# Designing a minibinder against a PKD domain

A tyrosine set in a loop is the landmark of this site on a PKD domain-containing protein from Intrasporangiaceae. The starting binder has 74 residues. Every structure and binding outcome here is computed rather than measured.

Target sequence: MNVGSTCLPQMVPGAAPMPTVEMIVEAFHRTAWAKASISTQPKGNTTLVGLKTFYAAQWAGKGFEPGEIDSIDPATMFGFNVEIRPRLESFIYRFGDGSSFGPRTSTGGVYPDGDVVHAYARPGRYDTYVDVTFGAQFRINGGAWVDIPDKVTVRQPSTTVTVREAKGVLVNH

Starting binder: MELIEVIIKRFKNKKDLEELLNEVLKGRTIKKVEYEEDEDGSVLKVYFTNGEEVFINLMPIDEDTIKVIIFIWK

Each step applies edits to the template, the best design so far. Edited residues belong to the binder, and the partners they touch belong to the target.

## The binder's sheet and target Pro42, Lys43 and Leu48

Step 1 makes N57W and F71V. Asn57 lies against target Pro42 and hydrogen-bonds to the Lys43 backbone, while Phe71 covers Pro42 and Leu48. Bearing these substitutions, the binder is predicted to bind less strongly. No reliable pose emerges. Tryptophan may be too bulky to replace that polar contact, or valine too short to span the hydrophobic patch.

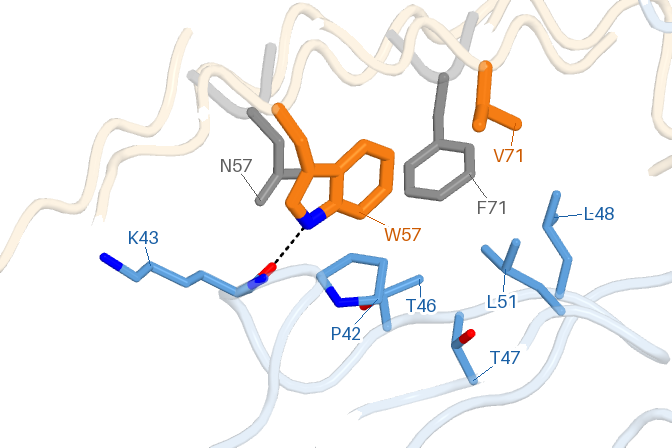
N57W and F71V near target Pro42, Lys43 and Leu48, with old side chains gray, new ones orange and target residues blue. These views use one predicted model apiece and draw its polar contacts as dashes; the text counts only contacts that most of the models share.

Step 2 pairs I7L with V43I. Ile7 has no stable partner, and Val43 rests against target Lys43. The model output is impaired binding. The complex is too uncertain to read, and the old contacts do not explain why such mild edits hurt.

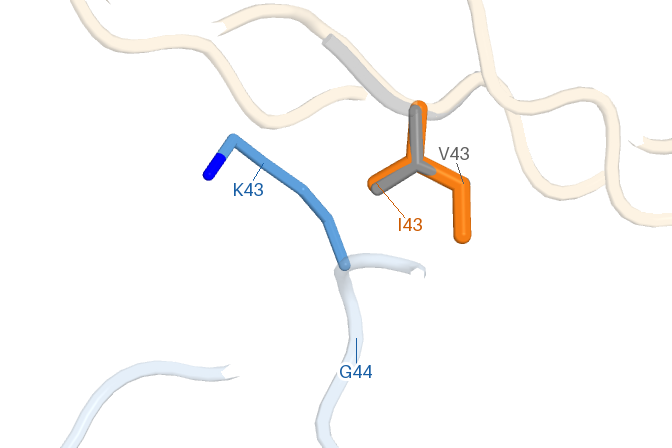
V43I beside target Lys43 and Gly44.

Step 3 combines I4N, K9Q, D38E and F71L. Ile4 grazes target Val169, Lys9 grazes Asn172 and His173, Asp38 forms a salt bridge with Lys43, and Phe71 covers Pro42 and Leu48. Introduce these and you get a predicted decline in binding. The binder cannot be placed confidently, perhaps because the longer acid misplaces its charge or leucine covers less of the patch.

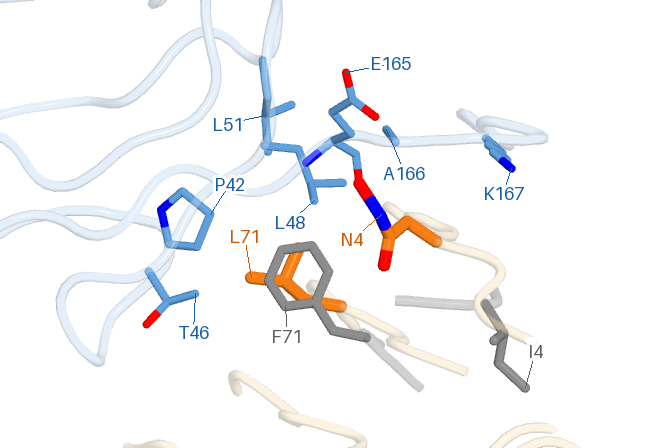
I4N and F71L with target Pro42, Leu48 and Ala166.

Step 4 tries I8L with V43I. Ile8 brushes target Asn172 and His173, and Val43 sits against Lys43. If you make these edits, predicted binding goes down. Again the pose is unresolved. V43I is shared with step 2, which makes it a suspect, though it is never tested alone.

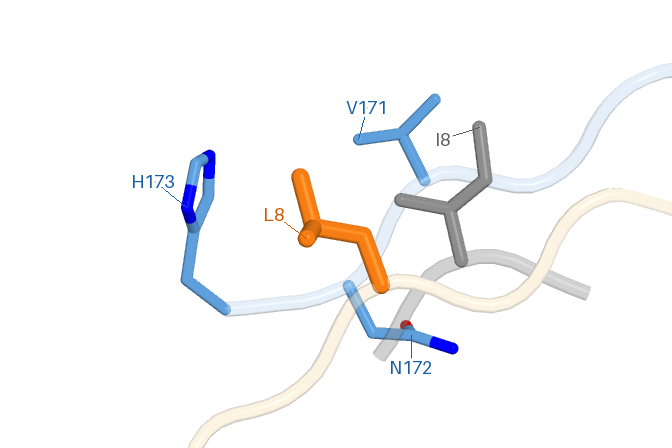
I8L near target Val171, Asn172 and His173.

Step 5 brings L3R, G41K, S42N and I69Q. Leu3 contacts target Leu48, Gly41 and Ser42 skim Lys43, and Ile69 skims Pro42. With these substitutions, the binder is expected to bind less strongly. No dependable pose results. Polar groups facing leucine and proline, or a new lysine near the target's own, could each be responsible.

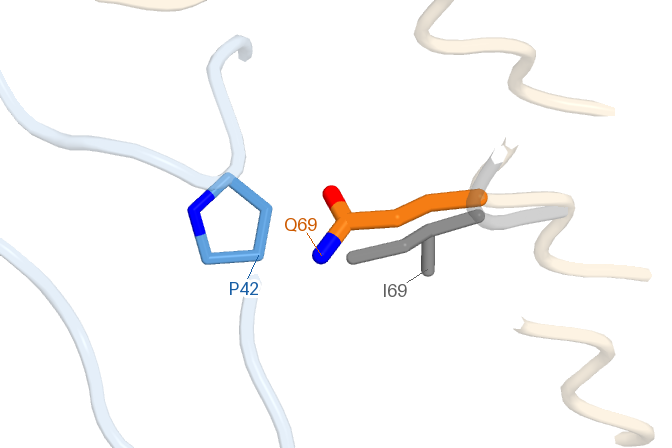
I69Q near target Pro42, with the variant laid onto the earlier design's pose.

## The outer strands around target Leu48 and Arg164

Step 6 makes V6L, K67F, F71M and W73F. Val6 touches target Leu48 and shares a backbone hydrogen bond with Leu170. Lys67 lies against the landmark Tyr111, Phe71 against Pro42 and Leu48, and Trp73 against Thr46 and Arg164. The model output is improved binding, and this design becomes the template.

Leu6 now contacts Leu48 and Leu170 without that backbone bond. Met71 and Phe73 also meet Leu48, Phe73 keeps Arg164, and Phe67 puts a ring against Tyr111. A better hydrophobic fit is the likely reason, though no single edit can be credited.

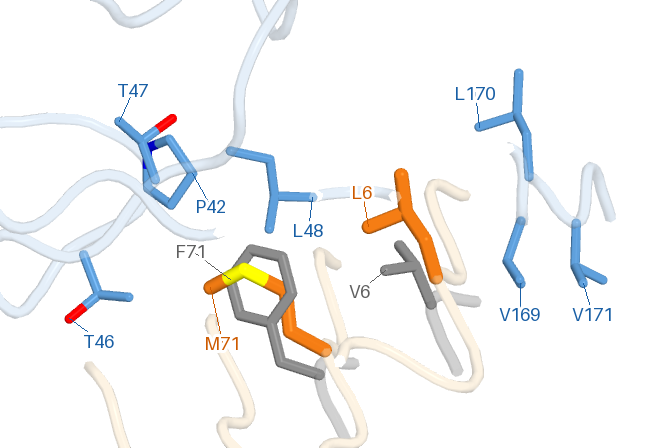
V6L and F71M around target Pro42, Leu48 and Leu170.

Step 7 tries E2L, I4L and E36I, whose original residues only graze target Lys167, Val169 and Gly44, respectively. Introduce them and the prediction is a decline in binding. Leu4 gains contact with Leu48 and Ala166, while Leu2 and Ile36 stay marginal. The contacts do not explain the loss, but replacing two acids with exposed hydrophobic groups may cost something.

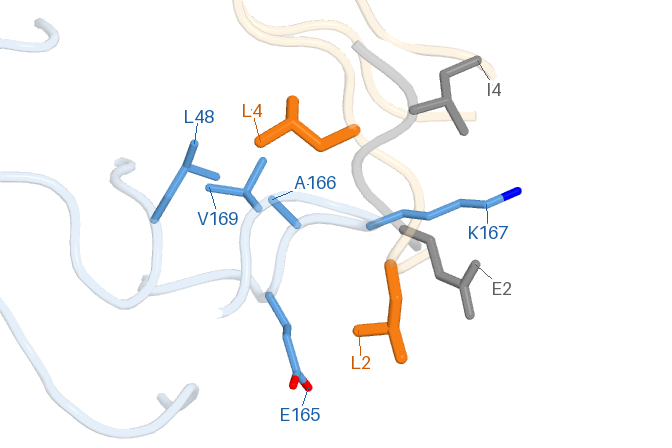
I4L and E2L near target Leu48, Ala166 and Lys167.

Step 8 pairs M1P with F73R. Met1 has no lasting contact, whereas Phe73 touches target Leu48 and Arg164. If you make these edits, predicted binding drops sharply. The pose becomes unreliable. Arginine at 73 would bring a positive charge up to Arg164 and remove a ring from Leu48, a plausible cause.

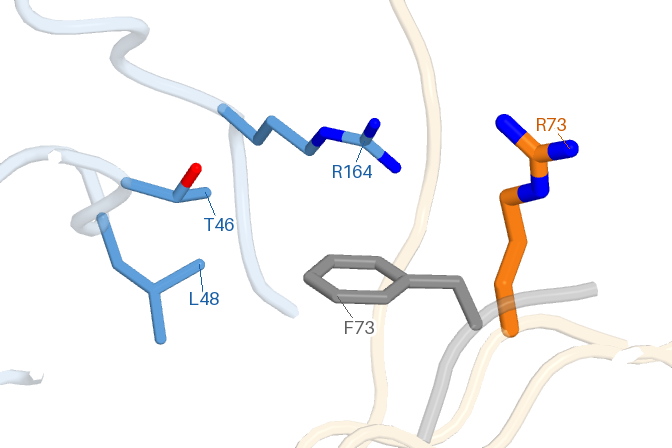
F73R beside target Thr46, Leu48 and Arg164.

## The face toward target Gln41, Lys43 and Tyr111

Step 9 combines M1H, E2I, D38N and F67M. Met1 has no regular partner, Glu2 brushes target Lys167, Asp38 pairs with Lys43, and Phe67 lies against Tyr111. Bearing these edits, the binder is predicted to bind less strongly. His1 and Ile2 make only glancing contacts, Asn38 hydrogen-bonds to Lys43, and Met67 still reaches Tyr111. Both main partners remain, but losing the charge pair and the ring probably weakens their hold.

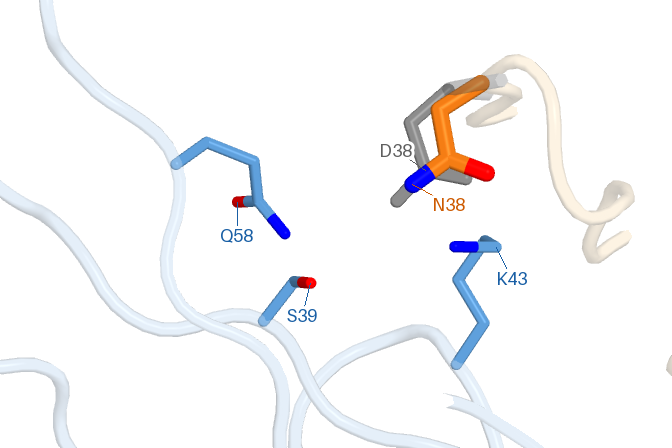
D38N with target Ser39, Lys43 and Gln58.

Step 10 makes D38E, S42T and F67E. Asp38 holds the salt bridge to target Lys43, Ser42 skims that lysine, and Phe67 meets Tyr111. The model output is severely impaired binding. No credible pose remains. Glutamate may be a poor substitute for the ring at 67, and keeping a negative charge at 38 does not guarantee the same geometry.

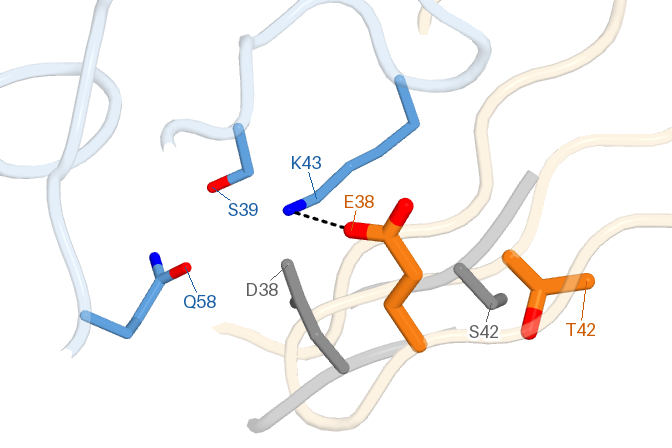
D38E and S42T near target Ser39, Lys43 and Gln58.

Step 11 pairs I4K with M59S. Ile4 grazes target Val169, and Met59 lies against Gln41. Introduce these and you get a large predicted improvement in binding, so both pass into the template.

Lys4 has no steady partner, Ser59 hydrogen-bonds to Gln41, and binder Ile61 gains contact with Tyr111. The small hydroxyl side chain may suit the glutamine and let the surfaces approach, while lysine may suit an exposed position. Their contributions cannot be separated.

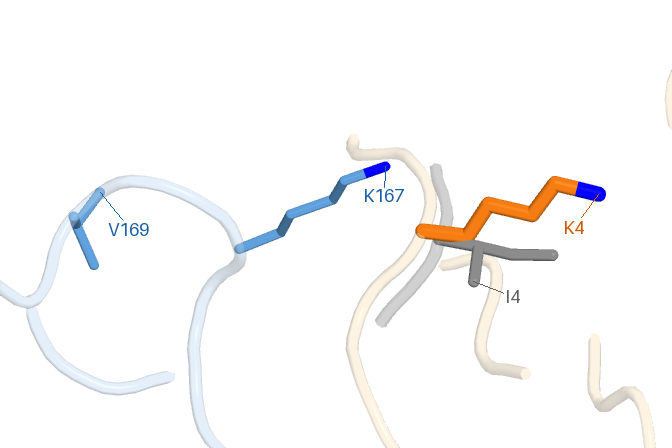
I4K near target Lys167 and Val169.

Step 12 tries E53W and M71H. In this template, Glu53 forms a salt bridge with target Arg164, and Met71 touches Pro42 and Leu48. If you make these edits, computed binding falls steeply. The binder has no trustworthy placement, probably because a charge pair disappears, a polar ring enters the hydrophobic patch, or both.

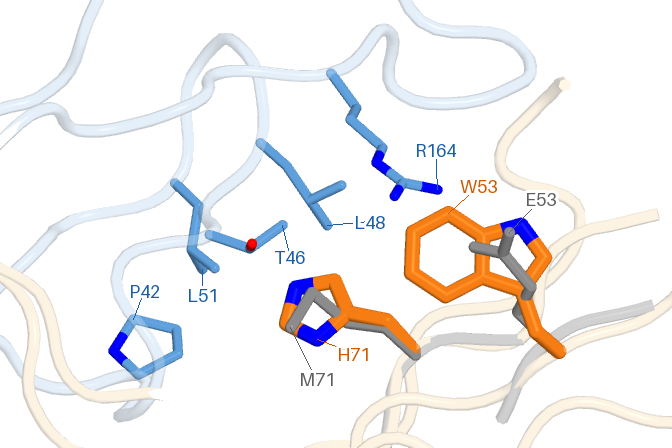
M71H and E53W near target Pro42, Leu48 and Arg164, with the variant laid onto the earlier design's pose.

Step 13 brings K4R, S59D, F67R and F73T. Lys4 has no fixed partner, Ser59 bonds to target Gln41, Phe67 contacts Gln41 and Tyr111, and Phe73 contacts Leu48 and Arg164. With these substitutions, the binder is expected to bind far less strongly.

Arg4 grazes Val169, Asp59 touches Gln41 without the hydrogen bond, and Arg67 keeps only Tyr111. Thr73 bonds to Arg164 but leaves Leu48, and binder Asp40 gains a backbone hydrogen bond with Gln41. Binder Leu3, Phe55 and Met71 lose Leu48, Thr46 and Pro42, respectively. The new polar bonds apparently cannot repay the lost packing.

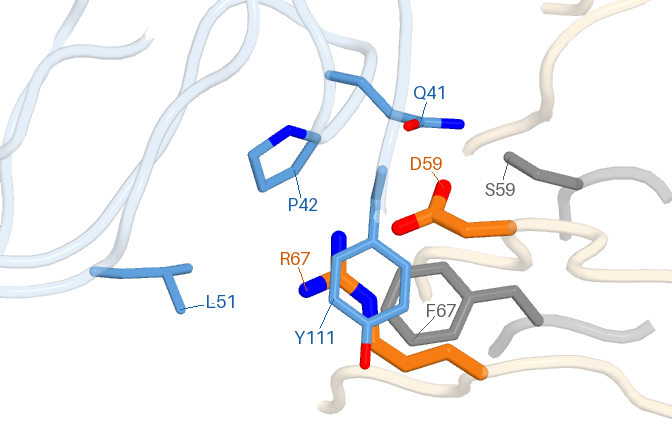
F67R and S59D beside target Gln41 and Tyr111.

Step 14 makes R10E, D40Y and K45M. Arg10 rests against target Tyr111, Asp40 touches Val110, and Lys45 lies against Gly44 and bonds to its backbone. The model output is improved binding, making this the template.

Glu10 both touches and hydrogen-bonds to Tyr111, and Tyr40 spreads across Ala56, Gln58, Gly109 and Val110. Met45 keeps Gly44 without the bond. Elsewhere, binder Ile7 gains Asn172, and Asp38 adds a hydrogen bond to Ser39 and contact with Gln58. The broad ring and added bonds plausibly extend the interface together.

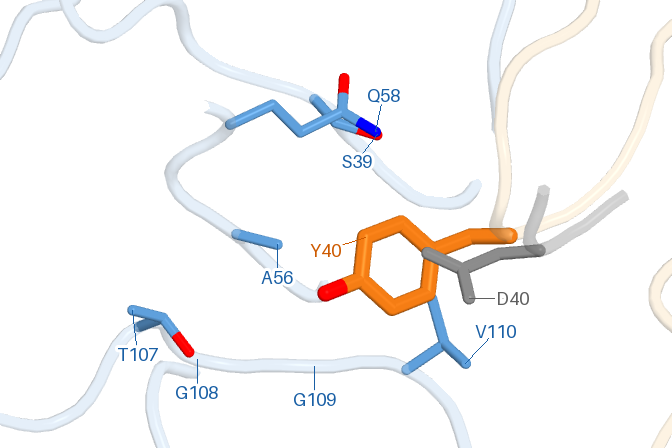
D40Y with target Ala56, Gln58, Gly109 and Val110.

## The target's C-terminal tail and the opposite rim

Step 15 pairs L6M with K9T. Leu6 now contacts target Leu48 and Val171 and shares a backbone hydrogen bond with Asn172, while Lys9 lies against His173. Introduce these edits and the prediction is a large decline in binding.

Met6 touches Leu48 and Leu51 but loses the tail, and Thr9 has no steady partner. Binder Glu5 and Ile7 lose Asn172, and Ile8 loses Val171. The binder's first strand seems to release the tail, which likely explains the drop.

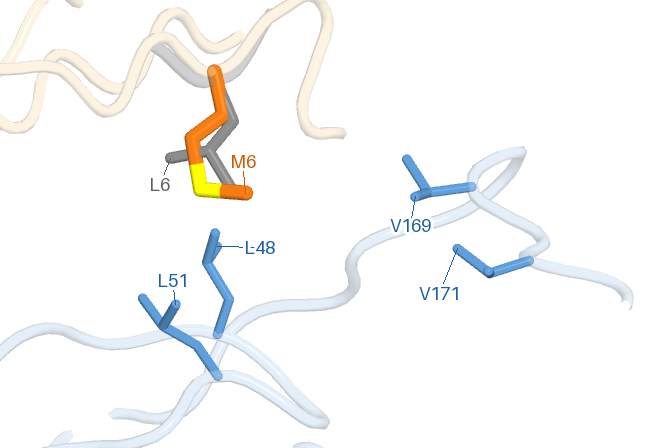
L6M among target Leu48, Leu51 and Val171.

Step 16 combines E10K, E36L and V43F. Glu10 bonds to target Tyr111, Glu36 brushes Gly44, and Val43 meets Lys43. If you make these edits, predicted binding goes down a long way.

Lys10 only grazes Tyr111, Leu36 has no stable contact, and Phe43 touches Lys43 and Gly44. Binder Ile7 and Ile8 lose contacts with the tail, and Asp38 loses Ser39. The missing tyrosine bond, or a shift forced by the larger ring, may loosen the interface.

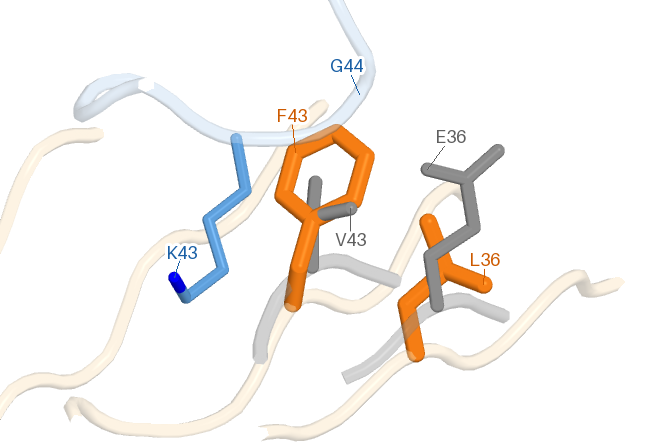
V43F and E36L near target Lys43 and Gly44.

Step 17 tries E5S, D38N, Y40W and V43D. Glu5 bonds to target Asn172, and Asp38 engages Ser39, Lys43 and Gln58. Tyr40 covers Ala56, Gln58, Gly109 and Val110, and Val43 meets Lys43. Bearing these substitutions, the binder is predicted to bind much less strongly. No pose is convincing. The acid at 43 apparently cannot make up for the one removed at 38, though the other edits may matter as much.

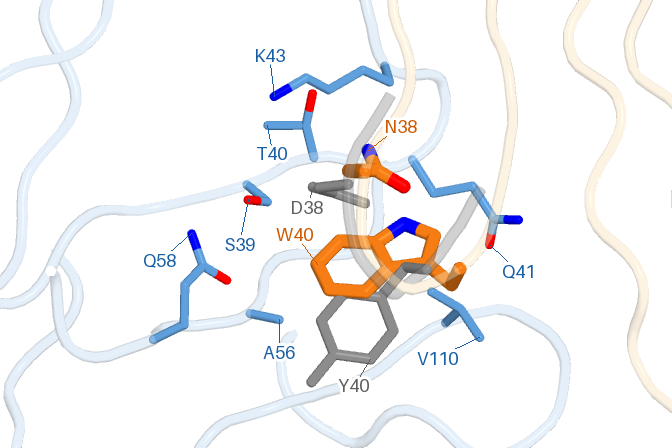
Y40W and D38N near target Ser39, Lys43, Gln58 and Val110.

Step 18 makes E36L and F67I. Glu36 skims target Gly44, and Phe67 contacts Gln41 and Tyr111. The model output is greatly impaired binding.

The binder moves to another surface, where Ile67 meets Val21 and Pro149 and Leu36 brushes Ala15. Binder Glu5, Leu6 and Ile7 all lose Asn172. The ring at 67 may help fix the original pose, although E36L, also present in step 16, could share the blame.

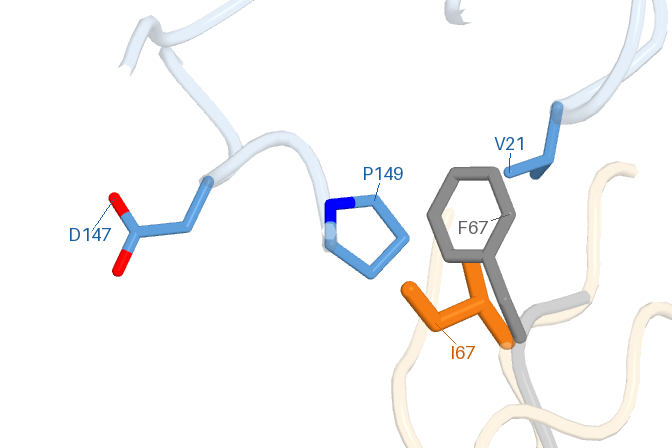
F67I near target Val21 and Pro149, with the old binder laid onto the new pose.

## The whole interface

The best design comes from step 14 and carries I4K, V6L, R10E, D40Y, K45M, M59S, K67F, F71M and W73F. Its modelled interface is confident, and its predicted binding is far better than the starting binder's.

Final binder: MELKELIIKEFKNKKDLEELLNEVLKGRTIKKVEYEEDEYGSVLMVYFTNGEEVFINLSPIDEDTIFVIIMIFK

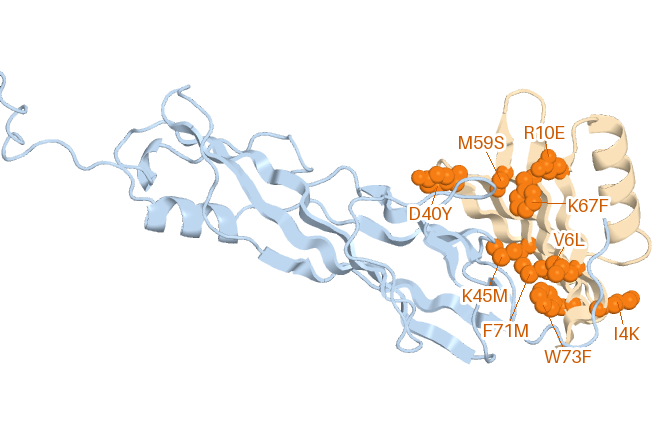
The final complex, with the target pale blue, the binder pale orange and side chains that differ from the start as orange spheres.

Because edits always come in groups, preferences at single positions remain inferences. The predictions favor hydrophobic cover for target Leu48 and Pro42, supplied by binder Leu3, Leu6, Ile69, Met71 and Phe73. They favor Phe67, Ile61 and a hydrogen-bonding Glu10 around target Tyr111, and a broad Tyr40 over Val110 and its neighbours. Binder residues 5 to 9 hold the target's tail, with backbone bonds from Leu6 and Ile8 to Asn172.

The favored polar partners are binder Asp38 for target Lys43, Glu53 for Arg164, Asn57 for the Lys43 backbone and a small Ser59 for Gln41. The predictions argue against polar or charged groups facing Leu48, losing the ring at 67 or 73, lengthening or neutralizing Asp38, enlarging Val43, and adding hydrophobic side chains at marginal positions such as 2 and 36.